The binder covered a surface formed mainly by β-strands, where a patch of hydrophobic side chains was bordered by several acidic residues. This surface belonged to an archaeal mannose-6-phosphate isomerase type II C-terminal domain-containing protein.

Target sequence: MGRIEKPWGYEDQVLCTQVEVGGERGMLGIRKLVLNADEMTSYAKHEHQADIIYLEKGSATLRIDENLEELDKEDSKVVRPGQNHQIQNIDSQVVEILEISFPYKPDDIERVEDPYSEER

Starting design, a 68-residue minibinder: NHVNMDFDAGAMTDAQLLVKLGPLLNFFLAPARAGLPPPSRRLFRRAFRAIKRVLRVFEEHRRRRAAQ

All structures and outcomes were computed, with each verdict resting on a predicted interface score and not on an experiment.

Two binder helices formed the interface. Binder L25, F28 and L29 in the first, and F48, I51 and L55 in the second, covered a patch that included target V21, L28, I30, I52, Y54 and I100. Around it, binder R33, R49 and K52 formed salt bridges with target E24, E74 and E56, respectively, while binder R41 and R45 both paired with target D75.

The first variant combined the binder mutations L25F, R33Y and F48M, and predicted affinity fell sharply from that of the start. F25 reached further, to target S101 and F102, but Y33 gave up the salt bridge to target E24, and M48 lost the phenylalanine's contacts with target I52 and L98. The binder also shifted on the surface.

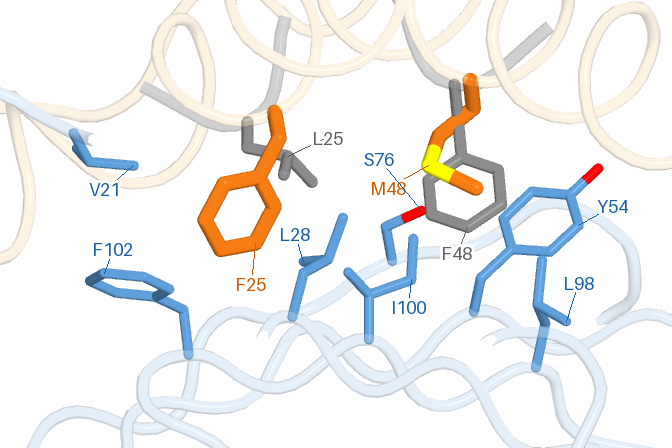
Binder L25F and F48M near target V21, L28, Y54 and I100, with old side chains gray, new ones orange and target residues blue. Each close-up shows one of several predicted models, with close polar atoms joined by dashes; the text follows the consensus of the predictions, so the two can differ.

R45D, in the second helix, was far inferior to the start by the score. The arginine had rested against target E74 and paired with target D75, whereas the aspartate held no stable contact. A negative charge was probably repelled by this acidic edge.

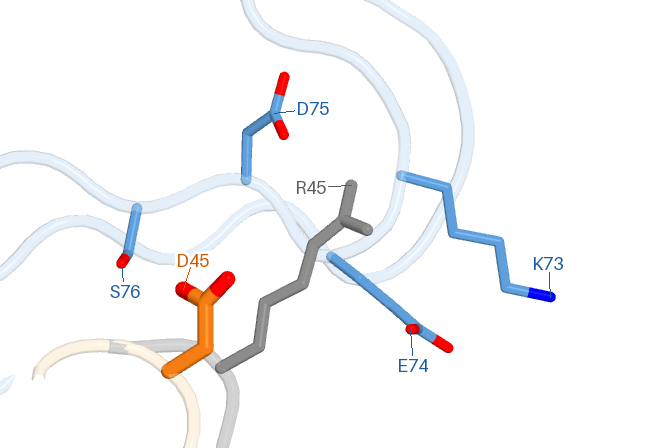
Binder R45D beside target K73, E74, D75 and S76.

With G22H, N26I and L55W, predicted affinity dropped steeply. H22 found no lasting partner, and I26 only grazed target V21. W55 kept target I30 and added V14 and L98, but the binder moved, and its L25 and I51 lost target I100. The bulky indole may have displaced the helices, although it was not tested alone.

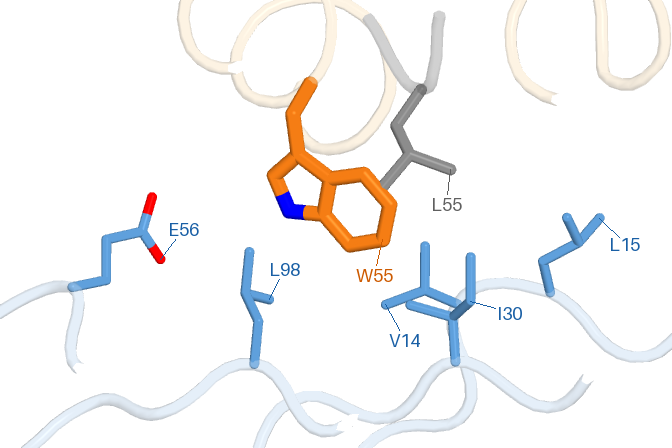
Binder L55W among target V14, L15, I30 and L98.

The variant carrying L18A, R33L and R41V scored far below the start. It could not be placed reliably on the target, so its contacts were unknown. Uncharged side chains could not replace the salt bridges from binder R33 and R41 to target E24 and D75, a plausible cause of the decline.

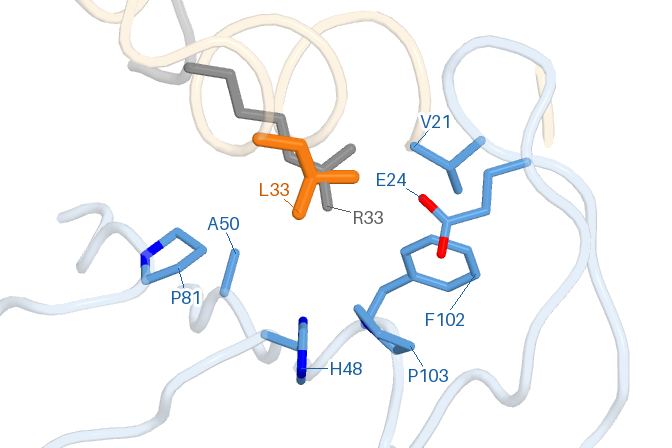
Binder R33L with target V21, E24 and F102.

L18T, L25W and R49H together lowered predicted affinity greatly. Again the modelled binding position was uncertain. Tryptophan may have been too large for the space L25 had filled between target V21, L28 and I100, and a mostly neutral histidine was a poor substitute for the arginine paired with target E74.

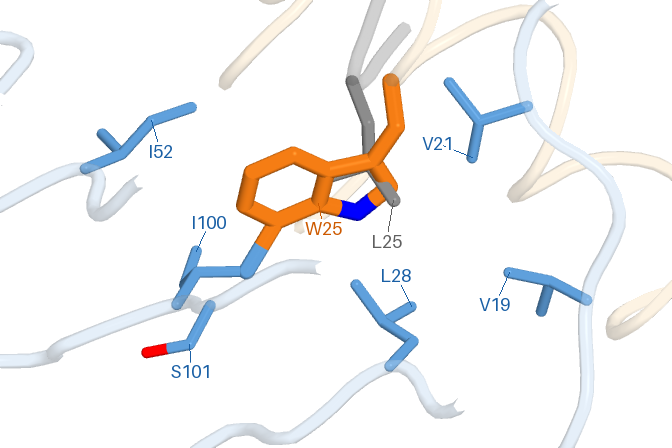
Binder L25W near target V21, L28, I52 and I100.

G22A, N26D and A30R, all in the first helix, raised predicted affinity, and this variant became the running best. The contacts did not explain the gain: A22 still brushed target E20 and V21, D26 lay against target V21 as the asparagine had, and position 30 remained without a steady partner. Alanine may have stabilized the helix relative to glycine.

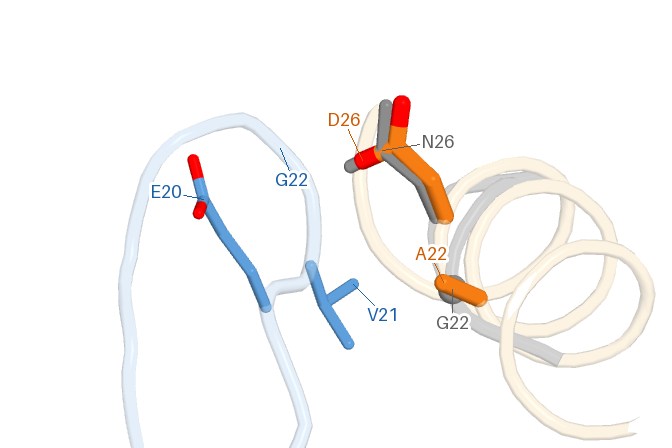
Binder N26D and G22A beside target E20, V21 and G22.

On that background, R49N caused a large fall in predicted affinity. The short, neutral asparagine lost the salt bridge to target E74. Binder K52 also lost its pairing with target E56, and binder L25 and I51 parted from target I100, suggesting that this peripheral arginine helped seat the hydrophobic centre.

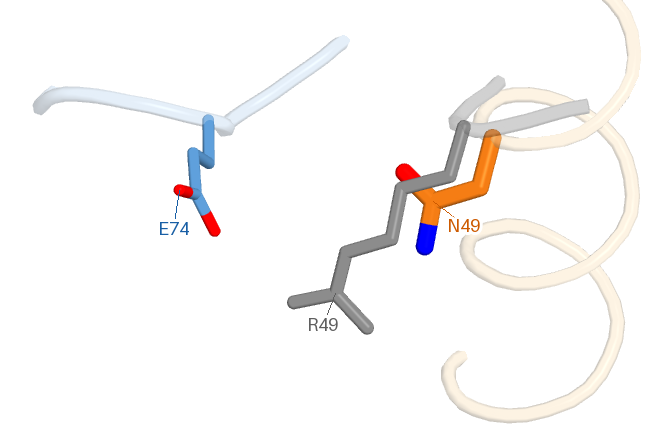
Binder R49N with target E74.

A variant with F28I, F48L and I51F was markedly inferior to the running best by the score. I28 no longer reached target V78, and L48 retained target I52 and Y54 but lost L98 and I100. F51 added target I30, which apparently did not compensate for replacing the other two rings with smaller side chains.

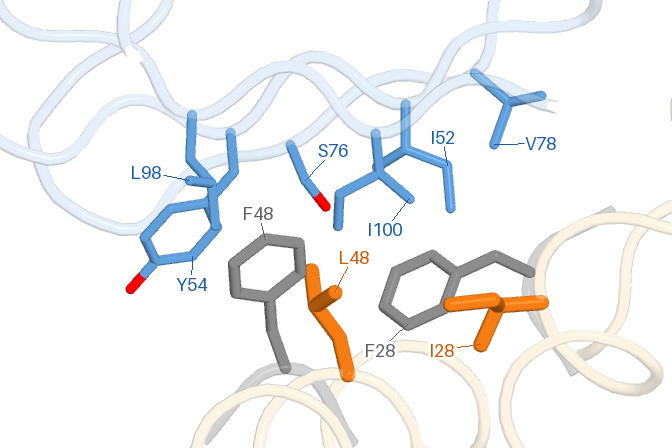
Binder F48L and F28I over target I52, Y54, V78, L98 and I100.

L21M, F44H and F48Y sent predicted affinity far lower. M21 settled against target L15 and L28, and H44 hydrogen-bonded to target S76. Y48 formed a hydrogen bond with target E56 but left target I52, L98 and I100. Its hydroxyl may have drawn the ring away from the hydrophobic patch, at a cost the new polar contacts did not repay.

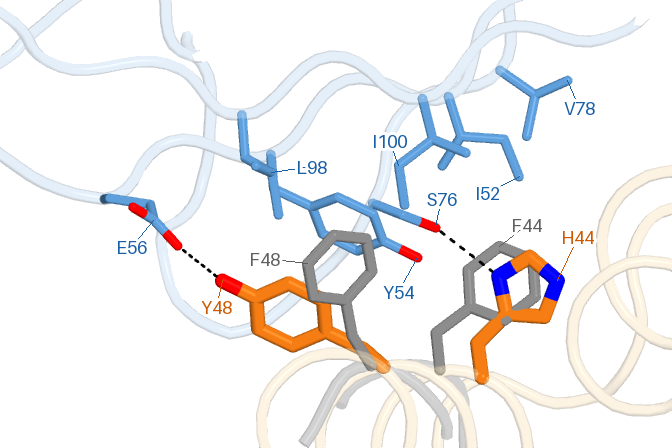
Binder F48Y and F44H near target I52, Y54, E56 and S76.

L25I, in the first helix, was superior by the score and was carried forward. Isoleucine preserved the contacts with target V21, L28 and I100 and added I52. Elsewhere, binder K52 gained a hydrogen bond to target Y54, and binder L55 reached target V14. Since the two side chains are equal in size, the benefit probably came from shape.

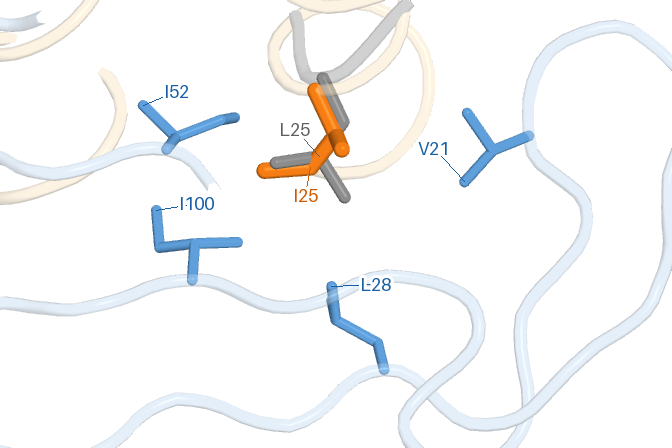
Binder L25I among target V21, L28, I52 and I100.

When F48N was introduced alone, predicted affinity fell steeply. The asparagine met target Y54 and D75 and hydrogen-bonded to target S76, but abandoned target I52, L98 and I100, and the binder changed position. A small polar group appeared unable to replace a ring spanning the nonpolar centre.

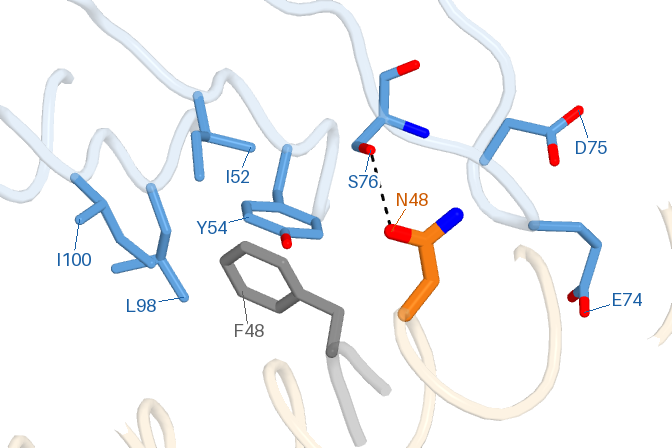
Binder F48N with target I52, Y54, D75, S76 and I100.

The reversion D26N left the score about level, and the running best was retained. Both side chains lay against target V21, which suggested that the charge at this position mattered little.

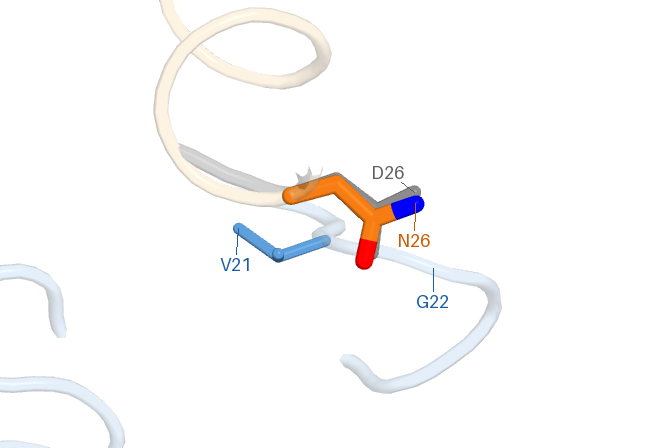
Binder D26N beside target V21 and G22.

With D26N joined by F44R and F58L, predicted affinity rose, and all three mutations entered the running best. R44 hydrogen-bonded to target S76, which the phenylalanine had only skimmed, while L58 kept target L15 and N26 kept target V21. Because D26N alone had been neutral, the gain probably involved one or both second-helix mutations. Arginine plausibly suited the polar edge near target E74 and D75.

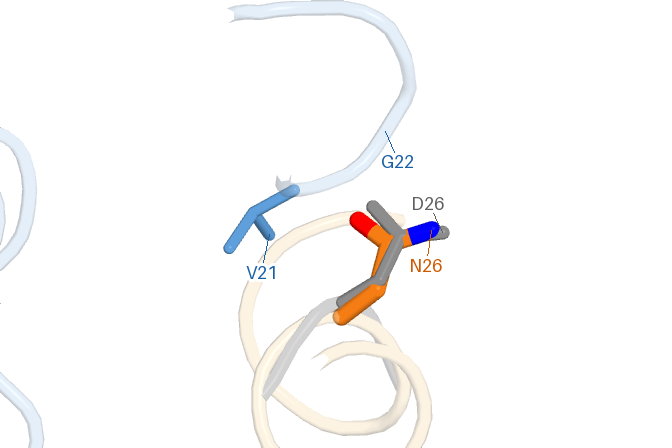
Binder D26N in this variant, with target V21 and G22.

L21Y, N26R and R45N gave a variant far inferior by the score. No dependable binding arrangement emerged. R45 had been paired with target E74 in the running best, and losing its charge may have hurt, as with R45D. Larger residues at binder positions 21 and 26 could also have crowded target L28 and V21.

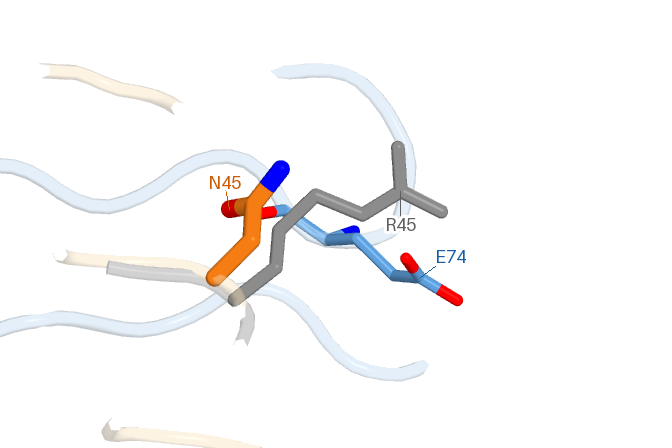
Binder R45N with target E74.

The combination of F28Y, A32D and L58I lowered predicted affinity. Y28 added target V78, D32 stayed against target V78 and R80 without forming a salt bridge, and I58 nearly lost target L15. Binder F48 also lost target I52 and S76, so the more polar first-helix residues may have disturbed the central packing.

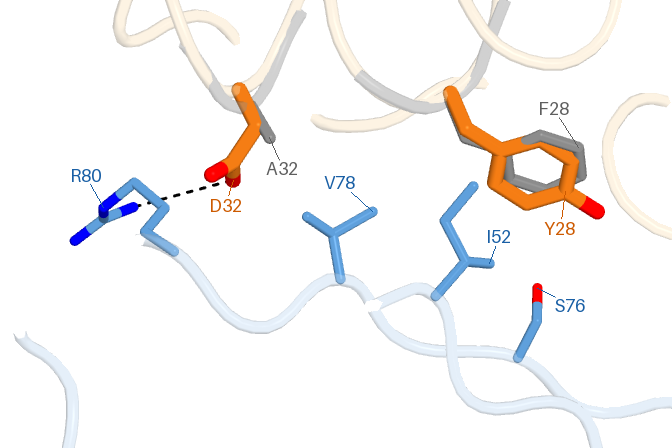
Binder F28Y and A32D near target I52, S76, V78 and R80.

I25V, N26E and A67R made no appreciable difference to the score and were not kept. Valine maintained the contacts with target V21, L28 and I100, consistent with a site suited to β-branched side chains. E26 touched target G22 as well as V21, and R67 stayed clear of the target.

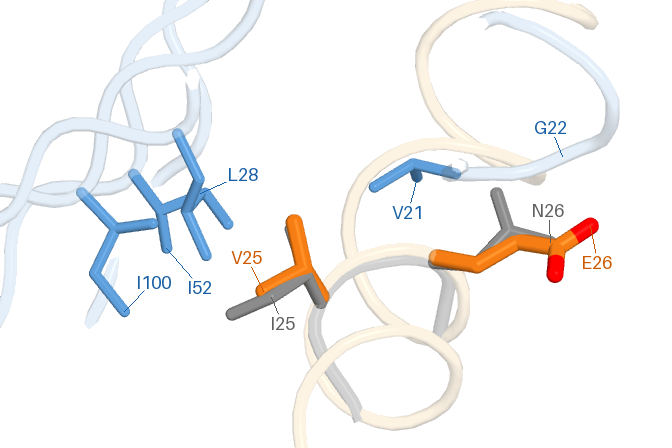
Binder I25V and N26E with target V21, G22, L28 and I100.

After A22K, L29F and L55W were introduced, predicted affinity was much lower. K22 reached target V19, and F29 spread beyond target I52 and F102 onto A50, D51 and V78. W55 exchanged target L15 and I30 for L98. Broader contact evidently did not ensure a better fit, and both variants containing W55 fared poorly, though neither isolated it.

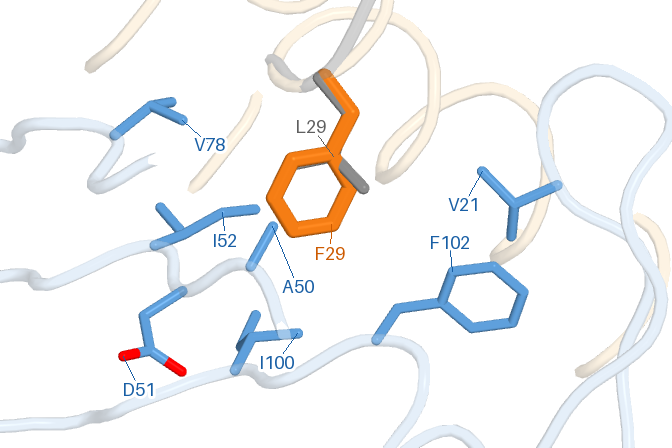
Binder L29F among target A50, D51, I52, V78 and F102.

A67R on its own left predicted affinity essentially unchanged and was not adopted. At this position near the binder's C-terminus, neither side chain made a stable contact with the target.

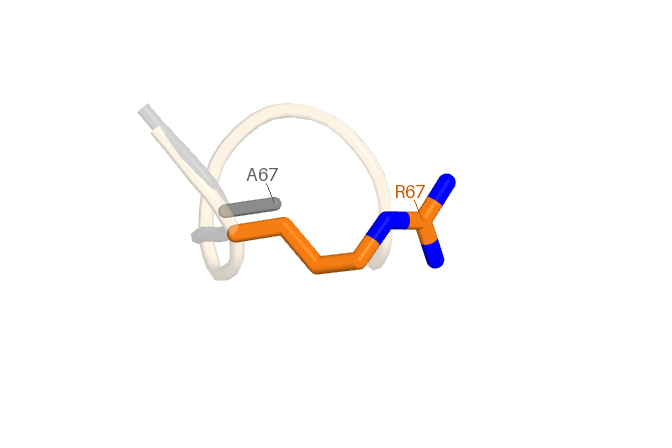
Binder A67R, with no target residue close enough to be drawn.

A22G, R33K and R62A scored on a par with the running best, which stayed in place. K33 lost the salt bridge to target E24, A62 gave up a marginal contact with target V14, and binder G22 grazed target E20 and V21 as alanine had. Neither that salt bridge nor alanine at position 22 therefore seemed essential in this background.

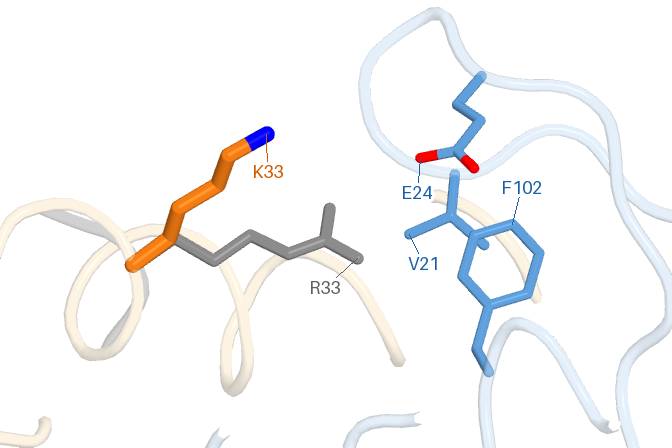
Binder R33K near target V21, E24 and F102.

The best design overall was the variant that added D26N, F44R and F58L. It differed from the start by G22A, L25I, A30R, F44R and F58L, was far superior to it by the score, and had a confidently predicted interface.

Final sequence: NHVNMDFDAGAMTDAQLLVKLAPLINFFLRPARAGLPPPSRRLRRRAFRAIKRVLRVLEEHRRRRAAQ

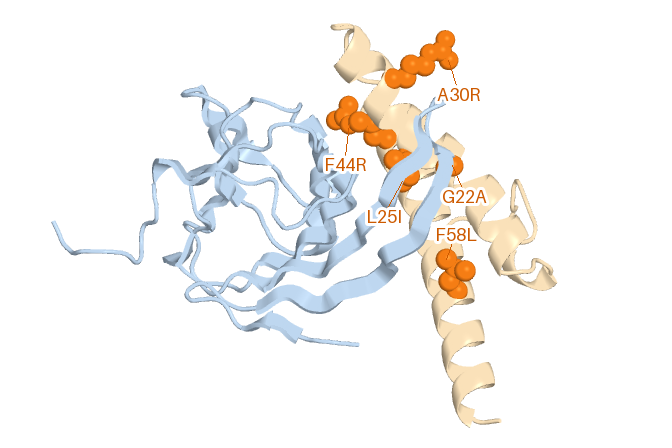
The whole final complex, with the target pale blue, the binder pale orange and side chains that differ from the start as orange spheres.

Overall, the predictions favored a closely fitted hydrophobic centre with a positively charged border. At the centre, they preferred phenylalanine at binder position 48, spanning target I52, Y54, L98 and I100. Every variant that replaced it scored far worse, although only asparagine was tested alone. Binder position 25 suited a compact, branched side chain against target V21, L28 and I100, with isoleucine preferred to leucine and valine apparently tolerated. Binder F28, L29, I51, L55 and L58 completed the nonpolar face.

At the border, the predictions favored arginine at binder positions 45 and 49, near target E74 and D75, where single mutations gave the clearest evidence. The best design also paired binder R41, R44 and K52 with target D75, S76 and E56, respectively. Binder position 26 accepted asparagine, aspartate or glutamate, and position 67 was indifferent to arginine. The changes to avoid were removing or reversing positive charge at the acidic edge, placing polar groups at binder position 48 and, on the weaker evidence of combined mutations, introducing large aromatic residues at binder positions 25, 29 or 55.